# Editing a nanobody against YfcL

Our target is the YfcL protein from Gallaecimonas: MAYQQFLDNIQTQLDDLVVTGSDDDLFASGYLQGHVSLSAGQYELEETEPQVAELKVRVKASLNKAIEAGELNPQDQALVVGLWERVSQ

Our starting nanobody, numbered sequentially along the chain like the target: QVQLVESGGGLVQPRGSLRLSCAASGFTLPPIAMSWYRQAPGKEREMVSTILLRSGSTNYSDSVKGRFTISRDNAKNTVYLHMNSLKPEDTAVYYCNAFGFGLYPWGQGTQVTVSS

Here is the predicted structure of the unmutated complex.
Amino acid sequence: MAYQQFLDNIQTQLDDLVVTGSDDDLFASGYLQGHVSLSAGQYELEETEPQVAELKVRVKASLNKAIEAGELNPQDQALVVGLWERVSQ
Amino acid sequence: QVQLVESGGGLVQPRGSLRLSCAASGFTLPPIAMSWYRQAPGKEREMVSTILLRSGSTNYSDSVKGRFTISRDNAKNTVYLHMNSLKPEDTAVYYCNAFGFGLYPWGQGTQVTVSS
């Protein structure tokens, strides 16, 4: 329940941003949605009682790995990291 | 409905070249990134290459770096995998996948066979 509600809240916020946001917000939203979806999908296959705290760890690790691989320029990195901090509360 | 369609596979001699295509359709928003994966018989699916569609930034697995090139045609929502200097170890079913605003199903894949 709390886990799924957390995911639903993230998805709602990212969906709203897509409707009203700039091109940068659209990119950051889609990039973040991808990492959240992959992390949640993998985690839920491993765990019958998924927890919000563990999902946050997995999403942050997934983002950090991509950033360390050089996937994002600094501006796009700041957009994605900032958005994650805002929606993951 | 969202679809990913791979094509361009075939039988090729060692040190030969091949170009694969992956077309994405049926989405409301374009994907953020597209990737190629491959799966050899009896092995797990492994990442080959990824491209961010906004910037064109690319990543390659160590096993293909310098031999394969991923490229994009954003107008067609299509990515290509240009494979050069092919080896028997590259024999696999090649799949594309997409990343972004939705869950993207795997396609059927395209077989690449490099004769030994």
């Amino acid at each position: 329940m709390a886990y799924q509600q957390f995911l639903d809240n993230i998805q709602t916020q990212l969906d709203d941003l897509v409707v009203t946001g700039s091109d940068d917000d659209l990119f950051a939203s889609g990039y973040l949605q991808g990492h959240v979806s992959l992390s949640a999908g993998q985690y839920e296959l491993e765990e019958t009682e998924p927890q919000v705290a563990e999902l946050k760890v997995r999403v942050k690790a997934s983002l950090n790995k991509a950033i360390e691989a050089g996937e994002l320029n600094p501006q796009d990195q700041a957009l994605v990291v900032g958005l994650w901090e805002r929606v993951s509360q | 409905q969202v679809q990913l369609v791979e094509s361009g596979g075939g039988l090729v001699q060692p040190r030969g070249s091949l170009r694969l295509s992956c077309a994405a359709s049926g989405f409301t928003l374009p994907p953020i990134a597209m990737s190629w994966y491959r799966q050899a018989p009896g092995k797990e699916r492994e990442m080959v290459s990824t491209i961010l569609l906004r910037s064109g930034s690319t990543n390659y697995s160590d096993s293909v770096k310098g031999r394969f090139t991923i490229s994009r045609d954003n107008a067609k929502n299509t990515v290509y995998l240009h494979m050069n200097s092919l080896k028997p170890e590259d024999t696999a079913v090649y799949y594309c996948n997409a990343f972004g605003f939705g869950l993207y199903p795997w396609g059927q894949g395209t077989q690449v066979t490099v004769s030994s």

All the structures and effects we discuss come from a prediction model, and real binding may differ.

## Round 1: G100D and L103F

We begin with G100D and L103F in the binder's CDR3, and computed binding goes down sharply. In the starting design, our first incumbent, G100 makes a backbone-to-backbone hydrogen bond with target G34, while L103 has no lasting contact. The variant finds no reliable pose. A charged side chain may fit poorly where glycine lies so close to a helix, but we cannot separate the two edits.

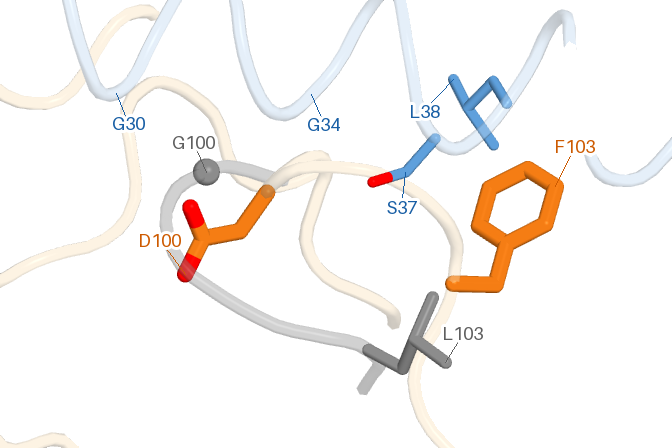
G100D and L103F are overlaid on the earlier pose near target G30, G34, S37 and L38, with old side chains gray, new ones orange and target residues blue. Throughout, dashed lines are the polar contacts of just the one model drawn; the text goes by what most predictions agree on, which may be fewer bonds.

## Round 2: G100P and F101Y

Pairing G100P with F101Y is strongly disfavored by the calculation. In the incumbent, binder F101 rests against target V18, L26 and G30, next to the hydrogen bond made by G100. Proline restricts the backbone and has no amide hydrogen to donate, while tyrosine brings a hydroxyl to a greasy patch. Either could explain why the complex becomes uncertain.

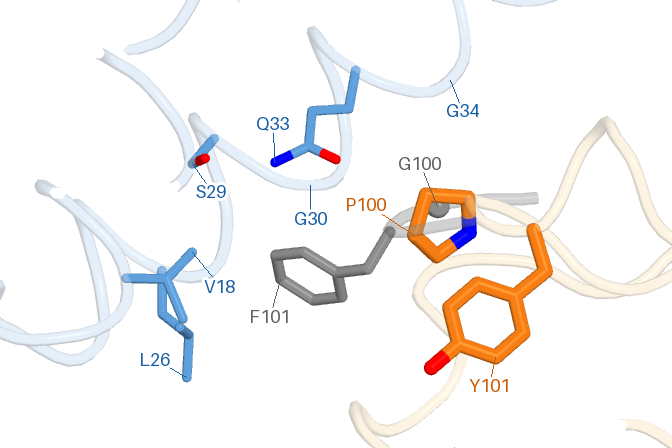
G100P and F101Y are overlaid on the earlier pose near target V18, L26, G30 and G34.

## Round 3: F99W and G100V

With F99W and G100V, the nanobody is predicted to bind far more weakly. Binder F99 normally lies against target Y31, G34, H35 and L38. These edits enlarge two neighboring residues facing that helix, so crowding is plausible, though we have no trustworthy pose to inspect. We keep the starting design.

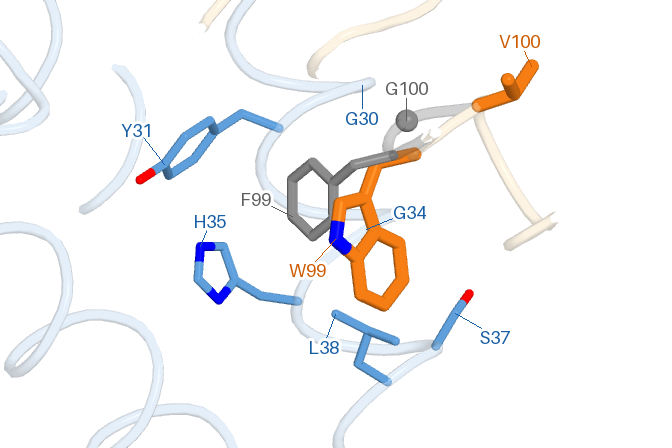
F99W and G100V are overlaid on the earlier pose near target Y31, G34, H35 and L38.

## Round 4: P31I and L103S

Next come P31I in CDR1 and L103S in CDR3, which together are predicted to boost binding. Neither position holds a steady contact with the target, before or after. The changes appear nearby: binder P30 now meets target L26, binder F101 reaches target Q33, and the backbone hydrogen bond between G100 and target G34 disappears.

Replacing a rigid proline and a hydrophobic leucine may let the loops settle differently, but we cannot credit either edit alone. Both go forward in the new incumbent.

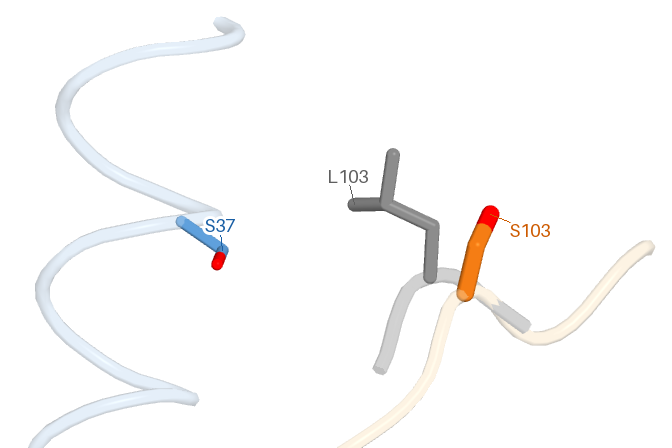
L103S is shown with target S37.

## Round 5: R54E and F101K

Predicted binding is much weaker with R54E and F101K. In the incumbent, R54 of CDR2 forms salt bridges with target D24 and D76, hydrogen-bonds to the backbone of D23 and leans on F27. Binder F101 covers target V18, L26, S29, G30 and Q33.

The variant has no dependable pose. Glutamate would face two like charges, and lysine would put a charge on a largely nonpolar surface, so both edits are suspects.

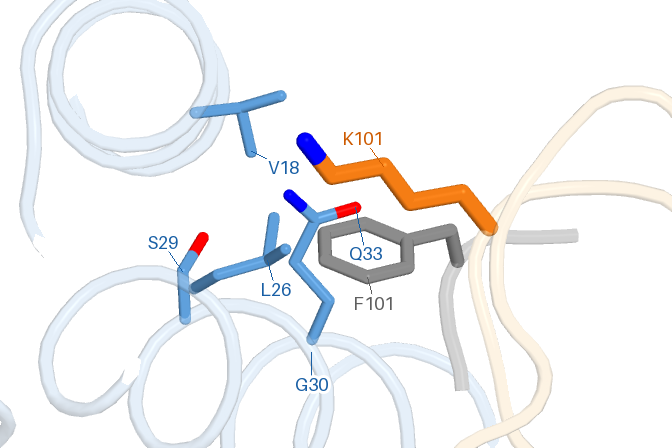
F101K is overlaid on the earlier pose among target V18, L26, S29, G30 and Q33.

## Round 6: F99W

F99W on its own is predicted to diminish binding greatly. The tryptophan still touches target G34, H35 and L38, but it loses the phenylalanine's contact with Y31. Binder P30 also comes away from target L26. We can infer that the larger ring sits differently and disturbs the fit beyond its own site.

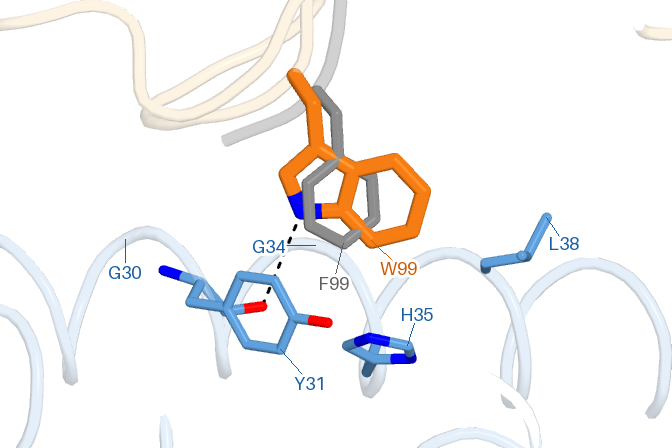
F99W is shown beside target Y31, G34, H35 and L38.

## Round 7: R54L and F101L

When we combine R54L and F101L, computed binding drops steeply, and the model cannot place the binder with confidence. Leucine at 54 cannot make arginine's salt bridges to target D24 and D76. At 101 it stays hydrophobic but lacks the flat ring that lay over target L26 and G30. How the loss divides between them is unclear.

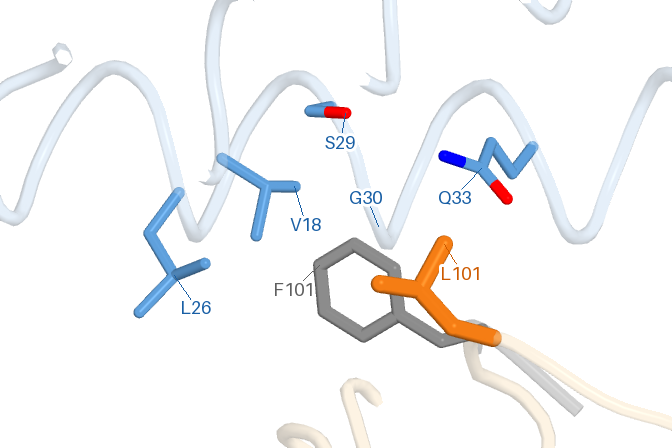
F101L is overlaid on the earlier pose among target V18, L26, S29, G30 and Q33.

## Round 8: F101Y

The calculation strongly disfavors F101Y alone. We have added only a hydroxyl, yet no convincing pose remains. The binder's phenylalanine fits among target V18, L26, S29, G30 and Q33, and that site may offer neither room nor a partner for a polar tip. This edit could also account for round 2, so that result says little about G100P.

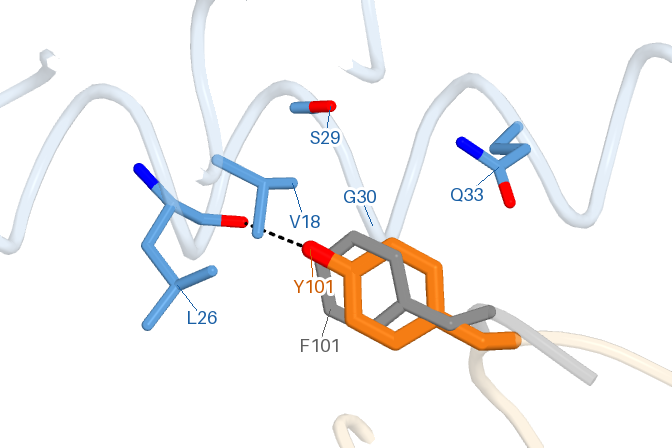
F101Y is overlaid on the earlier pose among target V18, L26, S29, G30 and Q33.

## Round 9: T50Y

With T50Y in CDR2, predicted binding is weaker. The binder's threonine only grazes E71, in a loop of the target, whereas tyrosine presses against it and forms a hydrogen bond. The contacts look like a gain, so they do not explain the outcome. An added hydrogen bond is evidently not enough to justify an edit.

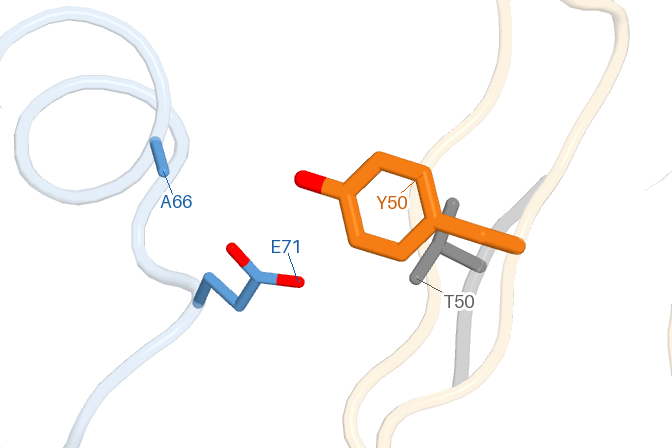
T50Y is shown with target A66 and E71.

## Round 10: S55G and N59L

Two more CDR2 edits, S55G and N59L, are predicted to diminish binding severely. Binder S55 had only brushed target N73 and D76, and N59 had only brushed A69 and E71. Such light contacts hardly explain why the pose becomes unreliable. Glycine might loosen the loop, or leucine might suit the charged E71 poorly.

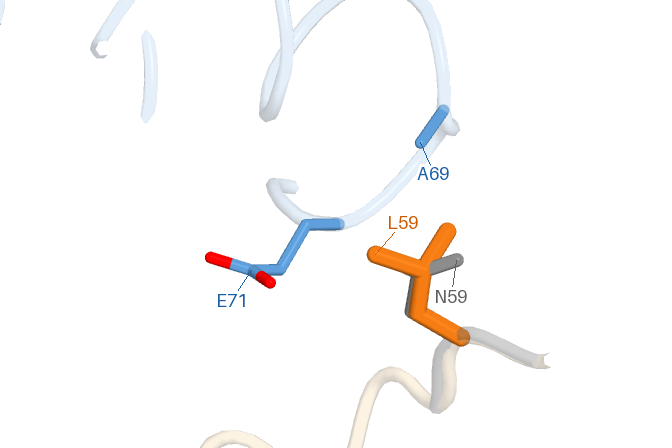
N59L is overlaid on the earlier pose near target A69 and E71.

## Round 11: F99D

Back in CDR3, F99D sends computed binding far down. We trade a ring that covered target Y31, G34, H35 and L38 for a short, charged side chain, and the binder no longer docks convincingly. Aspartate probably cannot supply the nonpolar surface this site needs, and it is costly to bury.

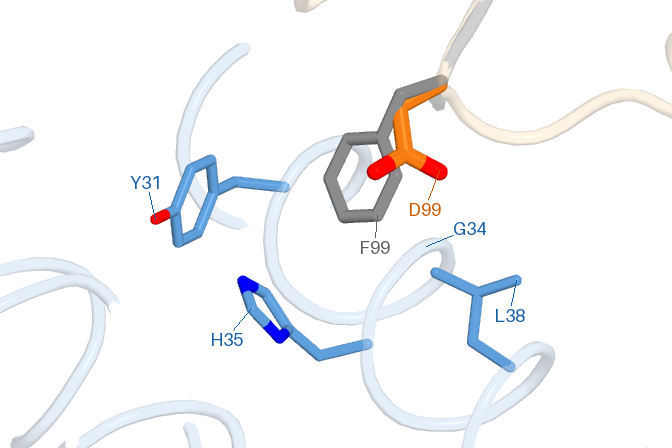
F99D is overlaid on the earlier pose near target Y31, G34, H35 and L38.

## Round 12: P30R and T50S

The variant with P30R and T50S is predicted to bind much more weakly. Binder P30 had rested on target L26, while T50 scarcely reached E71. A flexible, charged arginine seems a poor substitute for proline against a leucine. With the pose uncertain and two edits present, that remains a guess.

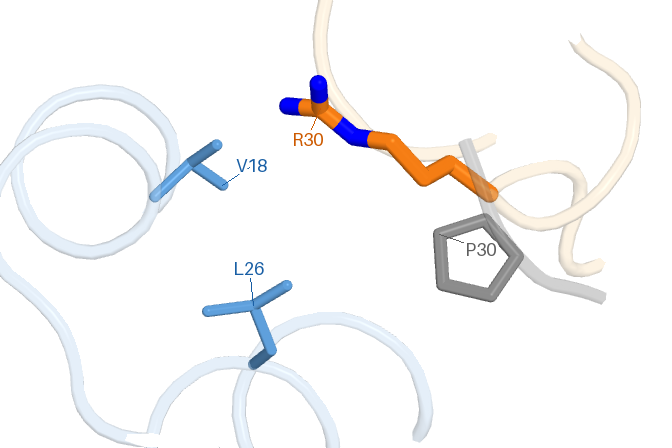
P30R is shown with target V18 and L26.

## Round 13: F101L

Now we take F101L by itself, and the calculation heavily disfavors it. Even with binder R54 intact, there is no secure pose. Hydrophobicity alone seems insufficient for the patch around target V18, L26 and G30. Together with the tyrosine result, this suggests that the site wants a flat, wholly nonpolar ring.

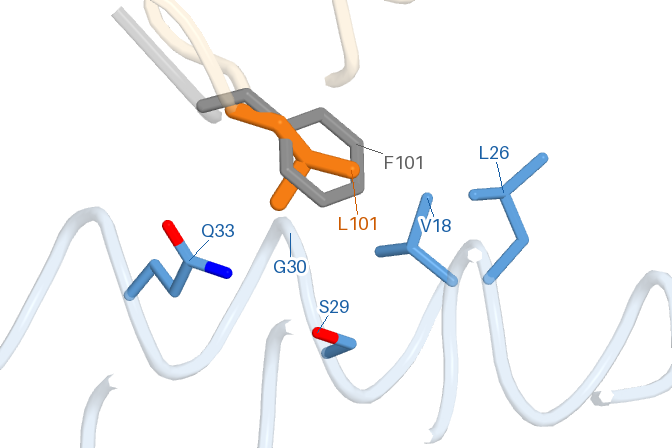
F101L is overlaid on the earlier pose among target V18, L26, S29, G30 and Q33.

## Round 14: R54Y

R54Y leaves predicted binding far weaker, with no well-defined complex. Tyrosine could in principle lie against target F27 and donate a hydrogen bond, but it cannot form salt bridges with D24 and D76. Because this edit stands alone, it is direct evidence that arginine matters here, probably through its charge and reach.

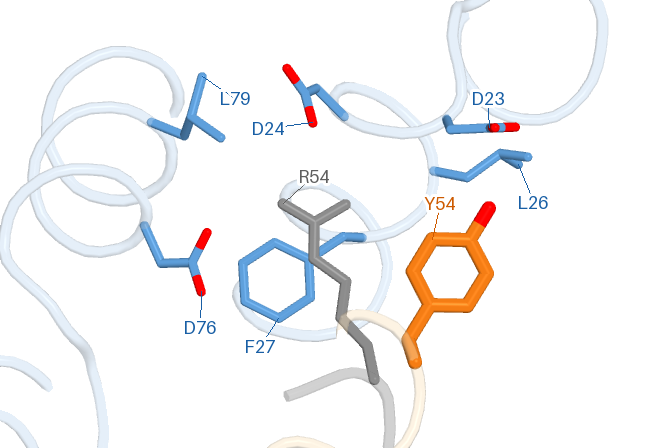
R54Y is shown with target D23, D24, F27 and D76.

## Round 15: F99Y

For F99Y, computed binding falls a long way. The ring that met target Y31, G34, H35 and L38 is retained, yet the model loses confidence in the pose. As at binder position 101, the extra hydroxyl may be too long or too polar for a snug site.

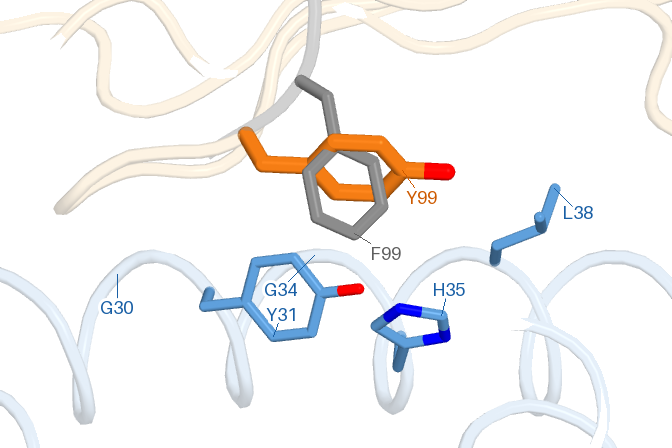
F99Y is overlaid on the earlier pose near target Y31, G34, H35 and L38.

## Round 16: F99S

F99S is predicted to diminish binding by a wide margin. Serine keeps no steady hold on the target, so the contacts with Y31, G34, H35 and L38 all go. Binder F101 also loses target S29 and Q33, which suggests that F99 helps seat the neighboring ring.

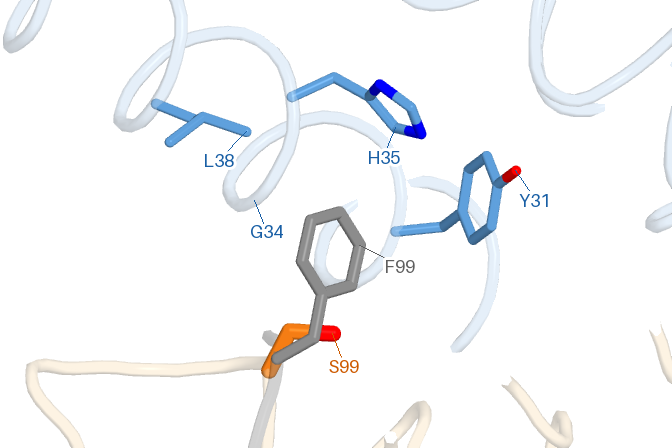
F99S is shown with target Y31, G34, H35 and L38.

## Round 17: T50H and F99S

Combining T50H with F99S gives weaker predicted binding than the incumbent, though the drop is smaller than with F99S alone. Binder S99 again makes no lasting contact, and H50, like the threonine, only skims target E71. Binder S57, however, gains a hydrogen bond to the backbone of E71. The histidine may compensate indirectly, but not enough for us to keep the pair.

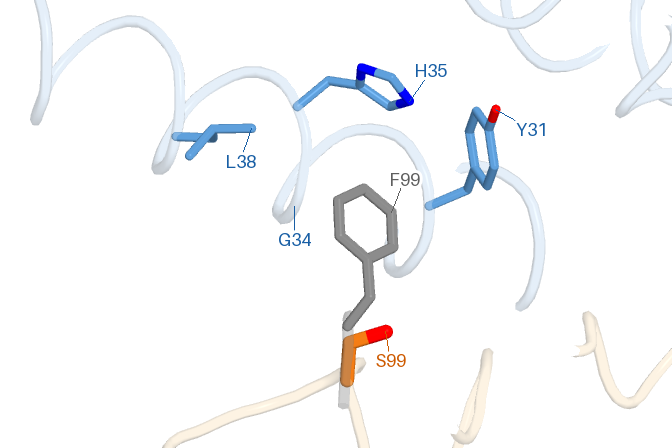
F99S is shown near target Y31, G34, H35 and L38.

## Round 18: L52I

With L52I in CDR2, the nanobody is predicted to bind far more tightly. Isoleucine keeps the leucine's contacts with target F27, Y31 and E71 and adds L72. Binder N59 now rests against E71, while R54 gives up its close packing with D24 but keeps the salt bridge.

The two side chains are the same size, but isoleucine branches nearer the backbone. That shape seems to fit better between the target's helix and loop. L52I joins P31I and L103S in the incumbent.

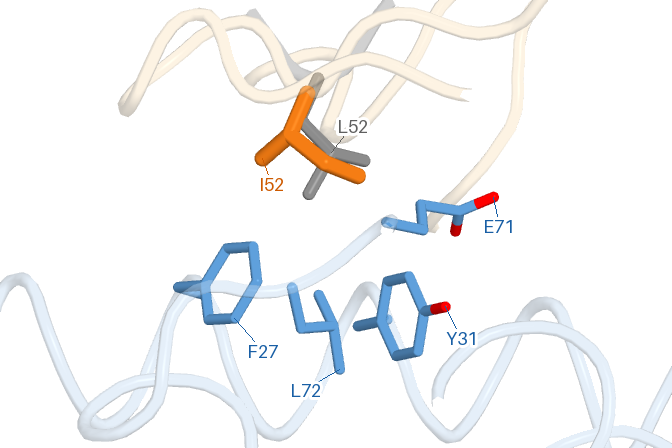
L52I is shown among target F27, Y31, E71 and L72.

## Round 19: I32L and R54F

I32L together with R54F is strongly disfavored by the calculation, and no credible pose emerges. Binder I32, in CDR1, had nestled against target F27, G30 and Y31, and leucine would change its shape. Phenylalanine at 54 forfeits the salt bridges to target D24 and D76 and the hydrogen bond to D23. Given R54Y, losing arginine may be explanation enough, so we cannot judge I32L separately.

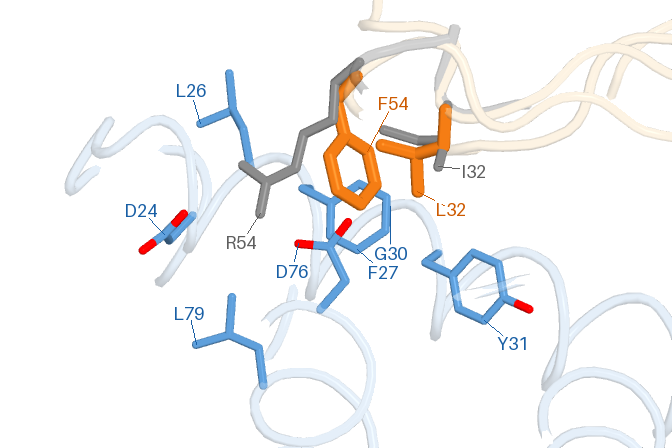
I32L and R54F are overlaid on the earlier pose near target D24, F27, G30, Y31 and D76.

## The design with P31I, L52I and L103S

The best design overall is the one from round 18: QVQLVESGGGLVQPRGSLRLSCAASGFTLPIIAMSWYRQAPGKEREMVSTIILRSGSTNYSDSVKGRFTISRDNAKNTVYLHMNSLKPEDTAVYYCNAFGFGSYPWGQGTQVTVSS

It has a confidently modelled interface and is predicted to bind much more tightly than the start.

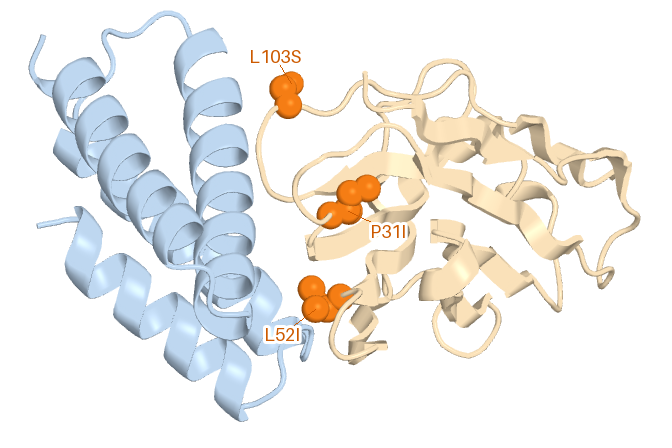
The whole final complex has the target in pale blue, the binder in pale orange and the side chains that differ from the start as orange spheres.

So what does YfcL want from a binder? The predictions favor closely fitted nonpolar side chains along the target helix bearing F27, G30, Y31 and G34. That means phenylalanine at binder 99, against Y31, G34 and H35, and at 101, against V18, L26, S29, G30 and Q33. Binder P30 meets target L26 and I32 meets F27, G30 and Y31, though neither was edited alone. At 52, isoleucine is preferred to leucine and links F27 and Y31 with E71 and L72.

For the polar contacts, the predictions favor arginine at binder 54, pairing with target D24 and D76, while N59 hydrogen-bonds to E71. Away from direct contact, I31 and S103 are favored as a pair.

They argue against removing that arginine, putting tyrosine at 50, or replacing either phenylalanine with the larger, smaller or more polar residues we have seen. Glycine is the cautious choice at 100, although its replacements always came with another edit.